Designing an antibody Fv against a bacterial multi-ubiquitin domain-containing protein

A loop glutamine stands out on the target, a bacterial multi-ubiquitin domain-containing protein, because both chains of the starting antibody reach it. Around it lies a site made of strands, loops and a little helix. All structures and outcomes here are a model's predictions of binding, computed rather than measured.

Target sequence: MNDHKITILINQTPYHFEQDTLSPQNFRDAVHAPGEYEVWQILKSPDPEGQLPKDDLQVTSEVLIKSGQHYRVVPPGTFGGTDGV

Starting design: VH: QVQLQESGPGLVKPSETLSLTCTVSGGSVISDDYLWGWIRQPPGKGLEWIGSIYNGEITLYNPSLKSRVTISVDTSKNQFSLKMNSMTAADTAVYYCARAAPVKAESKKQLDSIYFDYWGQGTLVTVSS VL: QSALTQPPSVSGAPGQRVAISCTGSSANVELLFAVHWYQQLPRTAPKLLIYGSNKRPSGVPDRFSGSQSGTSASLVITGLQPEDEADYFCQSFDLSLDAKVFGTGTKVTVL

Here is the predicted structure of the unmutated complex.
Amino acid sequence: MNDHKITILINQTPYHFEQDTLSPQNFRDAVHAPGEYEVWQILKSPDPEGQLPKDDLQVTSEVLIKSGQHYRVVPPGTFGGTDGV
Amino acid sequence: QVQLQESGPGLVKPSETLSLTCTVSGGSVISDDYLWGWIRQPPGKGLEWIGSIYNGEITLYNPSLKSRVTISVDTSKNQFSLKMNSMTAADTAVYYCARAAPVKAESKKQLDSIYFDYWGQGTLVTVSS
Amino acid sequence: QSALTQPPSVSGAPGQRVAISCTGSSANVELLFAVHWYQQLPRTAPKLLIYGSNKRPSGVPDRFSGSQSGTSASLVITGLQPEDEADYFCQSFDLSLDAKVFGTGTKVTVL
Repeated sequence: MNDHKITILINQTPYHFEQDTLSPQNFRDAVHAPGEYEVWQILKSPDPEGQLPKDDLQVTSEVLIKSGQHYRVVPPGTFGGTDGV
Repeated sequence: QVQLQESGPGLVKPSETLSLTCTVSGGSVISDDYLWGWIRQPPGKGLEWIGSIYNGEITLYNPSLKSRVTISVDTSKNQFSLKMNSMTAADTAVYYCARAAPVKAESKKQLDSIYFDYWGQGTLVTVSS
Repeated sequence: QSALTQPPSVSGAPGQRVAISCTGSSANVELLFAVHWYQQLPRTAPKLLIYGSNKRPSGVPDRFSGSQSGTSASLVITGLQPEDEADYFCQSFDLSLDAKVFGTGTKVTVL
């Protein structure tokens, strides 16, 4: 029996999961968001001497989660990017 | 009962680095349930969140300050610390450390958020030559 | 700079009701995250008063209540007491600033 815990940040709030894979609906359920809300992964690229472009990725299918990852769950049309939501 | 106490210099010269430490008692600075944050308040003005640290590893910084802020934990002393580079007169403020906790939203149109339930007494930091 | 706006001051006589609003920087922008409230007595640290829009921590009198709807949140003090004279700050998270933000603050004066 594996008592496994993965901690991710959704909208800068920590959430704990015993499973490795989350669907978009699992993210919405965790934060009690409506079904039309979008799920985005915030990509961190630490660079001590420079800044890399940060293109967040919309989560549209199951993803493998790892502790320390950052996500946002937001209303449609809230999040901006190179091509929009 | 958790208590937080700030320590560090009250006077910093312009362009130098501020270093503050918050000592946590009555609880562990490493915790799955809480984050540890720094907030400042210029005299007579409002509050500004500087940043937080979760479980000694994950940092969250106000983007307006991120380029010059580092928050870290010393688990052996049960402390967390703030370093802020390149201080100017605009950085003169009372600096607070605080414990933060999440709360689940009860409305379907609201998202969970973080509040600060215990605060240190604050320490005035003046930036002056 | 704050993304949450509060009236700079409100006043009332002992026993009266006062209300403090907390609104986003744009009149039509909904508050996506629960709002929290802090009381700051003169020359002291802020103290948590209301969290999760409407919850009172242990030890906060029931004359303090919070609510939140759409574009605004409100802190209501009924039965105003002299010891309620303080500054009050709302706080939430702002997605566009990617930061925890505090309101501009409201001084409550007891007449």

Antibody residues carry H: for the heavy chain or L: for the light chain, and are numbered sequentially along each chain, not by an antibody scheme. Target residues have no prefix, so the glutamine is Q12, and H32 is a target histidine. Each candidate is made from the current lead, initially the starting design, and compared with it.

1. What happens when CDR-L3 takes L:F93→W, L:L95→A and L:D98→N together? The phenylalanine rests against Q12, the leucine touches V74, and the aspartate hydrogen-bonds to Q12 and forms a salt bridge with R72. The candidate is predicted to bind worse and is dropped. The tryptophan contacts N11, Q12 and R72 and hydrogen-bonds to Q12, while the alanine and asparagine backbones bond to R72 and Q12, respectively. Losing the salt bridge and the V74 contact may outweigh these gains, though no single mutation can be blamed.

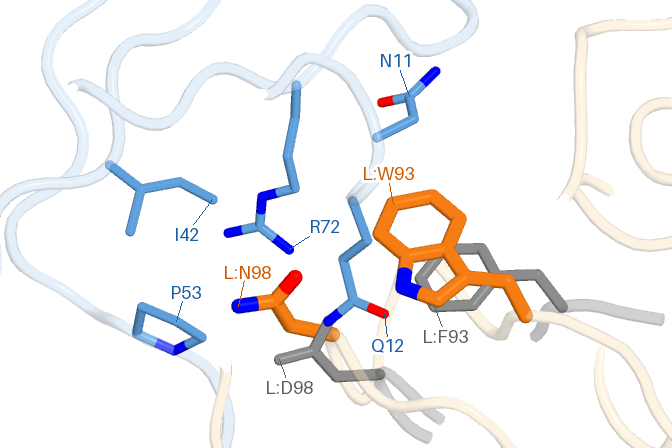
L:D98→N and L:F93→W are shown near N11, Q12 and R72, with old side chains in gray, new ones in orange and target residues in blue. These views use one predicted model apiece and draw its polar contacts as dashes; the discussion ignores those that don't recur across predictions.

2. In CDR-H3, H:L111 lies against V31 and Y37, so how does its isomer fare in H:L111→I? It comes out behind in the prediction, and leucine stays. Isoleucine touches the same residues, so the contacts do not explain the result. Branching next to the backbone may fit this spot less comfortably.

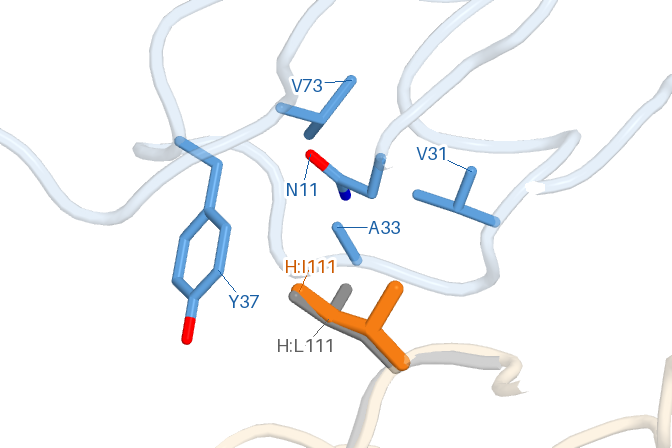
H:L111→I is shown with target residues V31, A33 and Y37.

3. Does L:V29→A matter, at a CDR-L1 position with no lasting target contact? The prediction is essentially unchanged, and the current lead stands. Alanine also stays clear of the target. Elsewhere, H:I58 reaches T7, the H:Y61 backbone bonds to Q12 and H:D112 bonds to H32, while L:K100 loses its bond to Q12. These shifts appear to have little net effect.

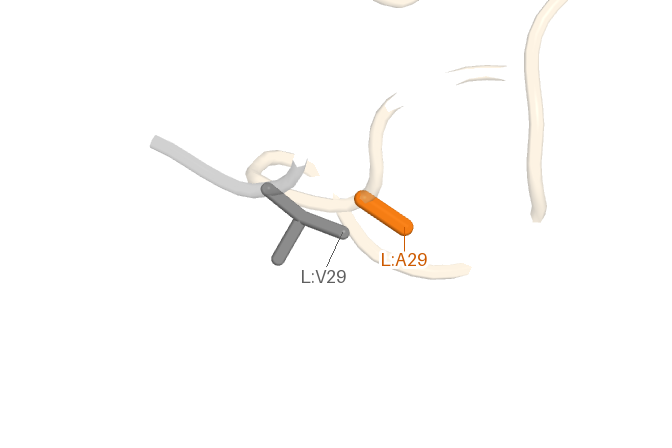
L:V29→A is shown, with no target residue near enough to draw.

4. What does H:L111→M do to the CDR-H3 contact with V31 and Y37? It is predicted to bind better, and this candidate becomes the current lead. Methionine keeps both partners. The shifts elsewhere match those of candidate 3, where they bring no benefit, so they are an unlikely explanation. A flexible, unbranched side chain may simply settle against this hydrophobic patch better than leucine or isoleucine.

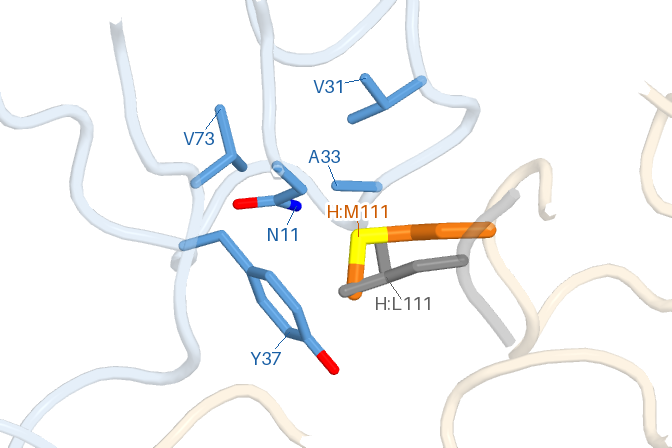
H:L111→M is shown with target residues V31, A33 and Y37.

5. H:D112 in CDR-H3 leans on Y15 and hydrogen-bonds to Y15 and H32, so what follows when H:D112→N removes its charge? The candidate comes out level in the prediction and is not kept. Asparagine bonds instead to the A30 backbone, touches V31 and forms a main-chain hydrogen bond with it, while H:A105, H:S107 and H:Q110 engage H32. One set of contacts seems to substitute for another.

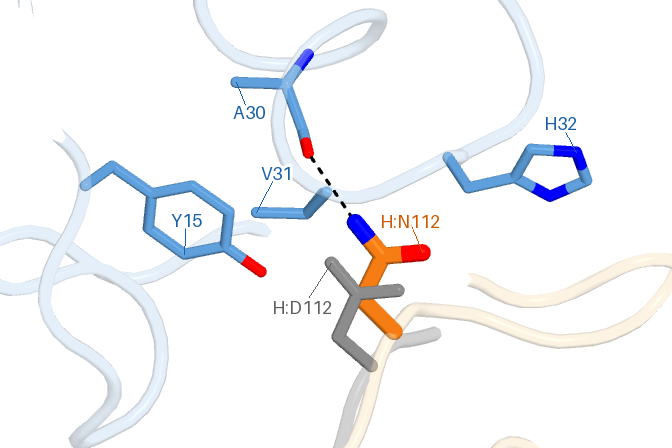
H:D112→N is shown with target residues Y15, A30, V31 and H32.

6. How do H:L35→A in CDR-H1, H:I58→Y in CDR-H2 and L:D98→R in CDR-L3 fare together? The leucine touches P14, the isoleucine covers T7, L9 and G68, and the aspartate engages Q12 and H70 and pairs with R72. The calculation strongly disfavors this candidate, which is discarded. It cannot be placed reliably on the target, so its contacts are unknown. Repulsion from R72, lost packing at P14 and crowding by tyrosine are all plausible causes.

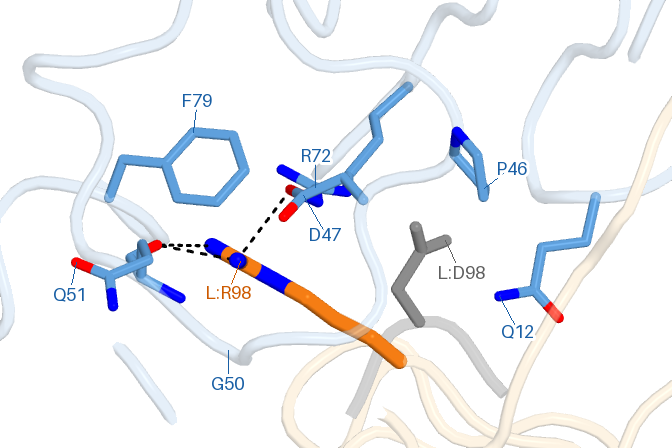
L:D98→R is shown with target residues including Q12, D47 and R72.

7. What if H:D112→Y puts an aromatic ring where aspartate bonds to Y15 and H32? This mutation is expected to hurt and is left behind. Tyrosine lies against V31 and H32 and makes a main-chain bond with V31, but the aspartate's bonds vanish. Asparagine gives those up too without penalty, so the likelier trouble is the ring's bulk or the lack of a replacement bond to A30.

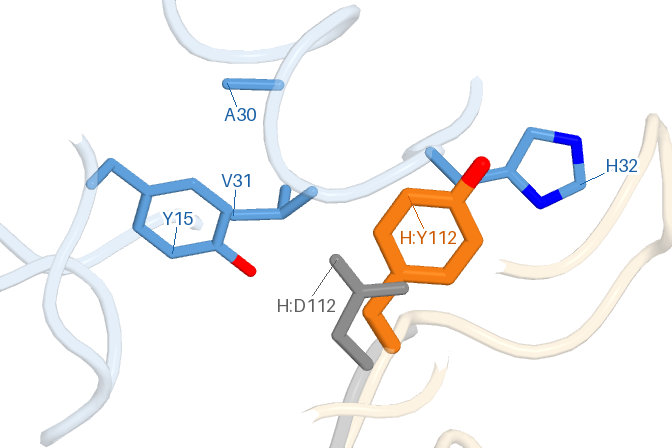
H:D112→Y is shown with target residues Y15, A30, V31 and H32.

8. How does CDR-H2 respond to H:L60→P, where leucine contacts L9 and Q12? The candidate outperforms the current lead in silico and replaces it. Proline keeps both contacts, and framework residue H:W49 now meets Q12. Meanwhile L:L95 shifts from V74 to P75, and H:M111 loses touch with Y37. The compact ring may restrain the backbone or make room for Q12 beside the tryptophan.

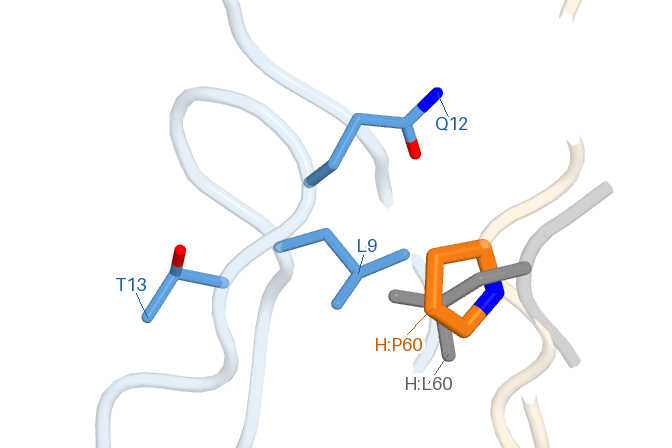
H:L60→P is shown with target residues L9, Q12 and T13.

9. L:D98 sits against Q12 and R72, with a backbone bond to the first and a salt bridge to the second, so what does L:D98→L do? It is predicted to bind far worse, and aspartate stays. Leucine preserves the backbone bond, touches both residues and adds I42, with some packing gained and lost elsewhere. The salt bridge, however, is gone. Because this mutation comes alone, it suggests that extra nonpolar contact cannot replace charge pairing with R72.

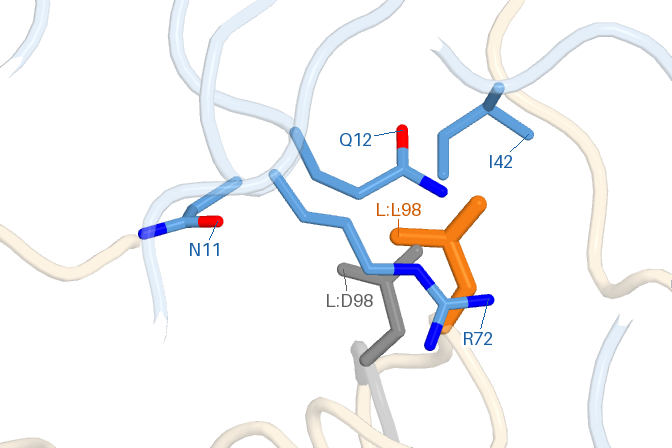
L:D98→L is shown with target residues Q12, I42 and R72.

10. What comes of combining H:D112→E, L:F93→W and L:D98→T? In the current lead, H:D112 bonds to Y15 and H32, L:F93 touches N11 and Q12, and L:D98 engages Q12 and R72. The candidate falls far behind in the prediction and is dropped. No dependable binding arrangement emerges from which to read contacts. Removing the charge opposite R72 is a likely contributor, given candidate 9, but the longer acid and larger ring may also play a part.

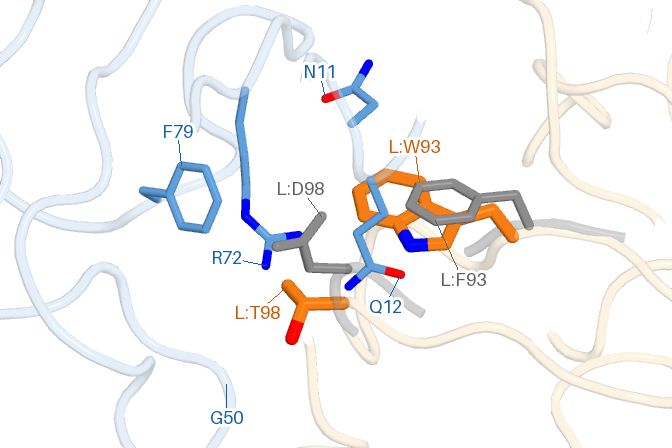
L:D98→T and L:F93→W are shown with target residues N11, Q12 and R72.

11. What is the effect of H:P102→K in CDR-H3, L:L31→E in CDR-L1 and L:K100→R in CDR-L3? The proline and leucine have no persistent target contact, and L:K100 only grazes Q12. The calculation favors this candidate, and all three mutations are carried forward. H:K102 lies along T13 and bonds to the P14 backbone, while L:R100 rests on Q12 and bonds to its backbone and to T13. L:E31 stays off the target. Elsewhere, H:M111 regains Y37 and H:D112 loses its H32 bond. Long hydrogen-bond donors reaching the Q12 to P14 stretch probably help, though the credit cannot be divided.

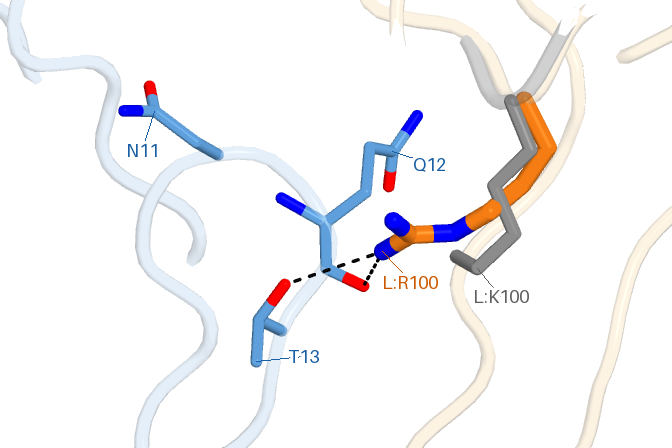
L:K100→R is shown with target residues N11, Q12 and T13.

12. H:Y61 in CDR-H2 bonds to Q12 through its backbone, so does H:Y61→H change anything? Predicted binding is about the same, and tyrosine is retained. Histidine makes the same bond, and L:D98 gains a hydrogen bond to Q12. A contact made by the main chain plausibly depends little on which ring is attached.

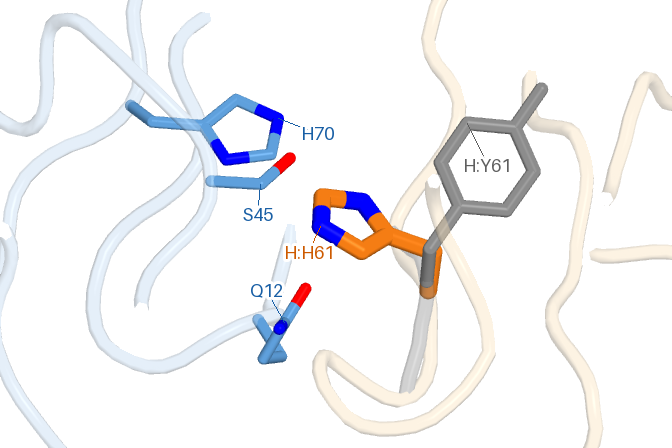
H:Y61→H is shown with target residues Q12, S45 and H70.

13. Now that H:D112 bonds only to Y15, how does H:D112→N fare? The calculation again has no clear preference, so aspartate remains. This time asparagine keeps the Y15 bond while adding the A30 and V31 interactions. Other CDR-H3 residues reach H32 and A33, but L:L95 loses N11 and L:S96 loses its backbone bond to R72. Gains in one loop may be offset by losses in the other.

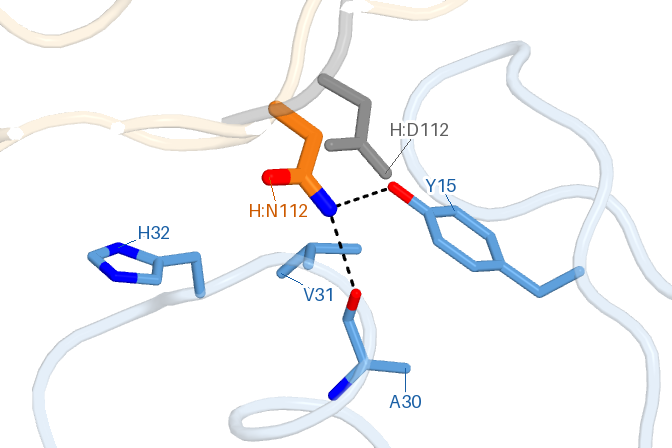
H:D112→N is shown beside target residues Y15, A30, V31 and H32.

14. What does L:N28→D do in CDR-L1, where asparagine just brushes P75? It is expected neither to help nor to hurt, and is not adopted. Aspartate makes no sustained contact, so the new charge probably has no partner at this edge of the interface.

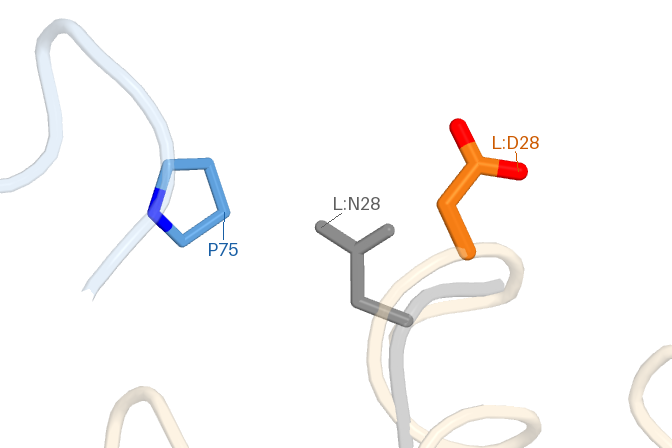
L:N28→D is shown with target residue P75.

15. What happens when L:R100→S shortens the side chain that bonds to T13 and the Q12 backbone? The candidate underperforms in silico, so arginine stays. Serine does not reach the target. H:Y54 also loses H16, and the backbone bonds from H:Y61 to Q12 and from L:S96 to R72 disappear, although H:Q110 and L:D98 gain bonds. Arginine's reach seems to supply direct contacts and may steady those nearby.

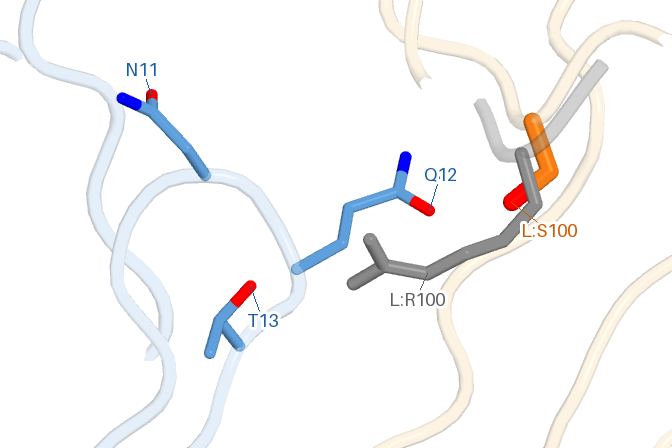
L:R100→S is shown with target residues N11, Q12 and T13.

16. H:K102 touches T13 and bonds to the P14 backbone, so what does H:K102→Y bring? The two versions are about even in the prediction, and lysine is kept. Tyrosine lies against T13 and P14 without the hydrogen bond, while H:Q110 gains a backbone bond to H32 and H:M111 loses Y37. Ring packing may compensate for the lost bond, which suggests that a positive charge is not essential here.

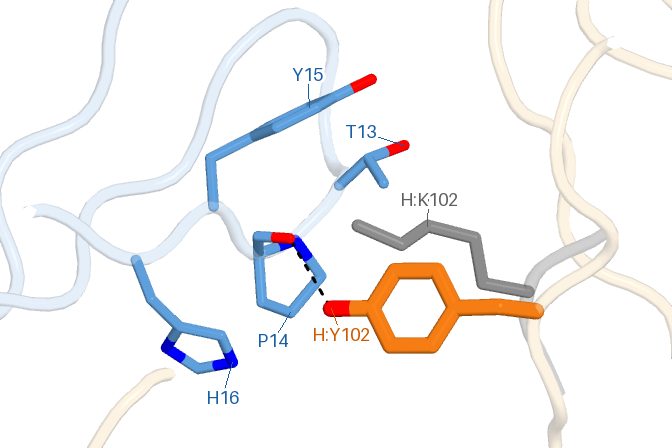
H:K102→Y is shown with target residues T13, P14, Y15 and H16.

The best design overall is candidate 11, which carries H:L60→P, H:P102→K, H:L111→M, L:L31→E and L:K100→R. It is predicted to bind far better than the starting design, and its interface is modelled with confidence.

Final design: VH: QVQLQESGPGLVKPSETLSLTCTVSGGSVISDDYLWGWIRQPPGKGLEWIGSIYNGEITPYNPSLKSRVTISVDTSKNQFSLKMNSMTAADTAVYYCARAAKVKAESKKQMDSIYFDYWGQGTLVTVSS VL: QSALTQPPSVSGAPGQRVAISCTGSSANVEELFAVHWYQQLPRTAPKLLIYGSNKRPSGVPDRFSGSQSGTSASLVITGLQPEDEADYFCQSFDLSLDARVFGTGTKVTVL

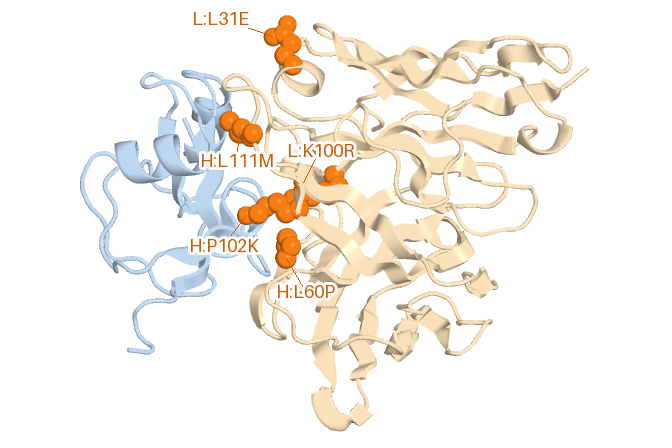
The whole final complex is shown with the target in pale blue, the binder in pale orange and the side chains that differ from the start as orange spheres.

The predictions favor a binder that surrounds Q12 and offers R72 a negative charge. H:W49, H:P60 and L:F93 enclose the glutamine with rings, and proline is preferred to leucine at H:60. Aspartate at L:98 supplies the salt bridge, and a long donor such as arginine at L:100 reaches T13 and the Q12 backbone. Against V31 and Y37, the preference at H:111 is flexible methionine, then leucine, then isoleucine.

H:L35, H:Y54, H:I58 and H:I114 cover the target's strands with nonpolar and aromatic side chains, and H:D32 pairs with K5, though none of these is varied alone. The calculation accepts lysine or tyrosine at H:102 and a small polar aspartate or asparagine at H:112, and it is indifferent to the mutations tried at H:61, L:28 and L:29. It argues against a bulky ring at H:112, a short side chain at L:100 and, most of all, giving up the acid opposite R72.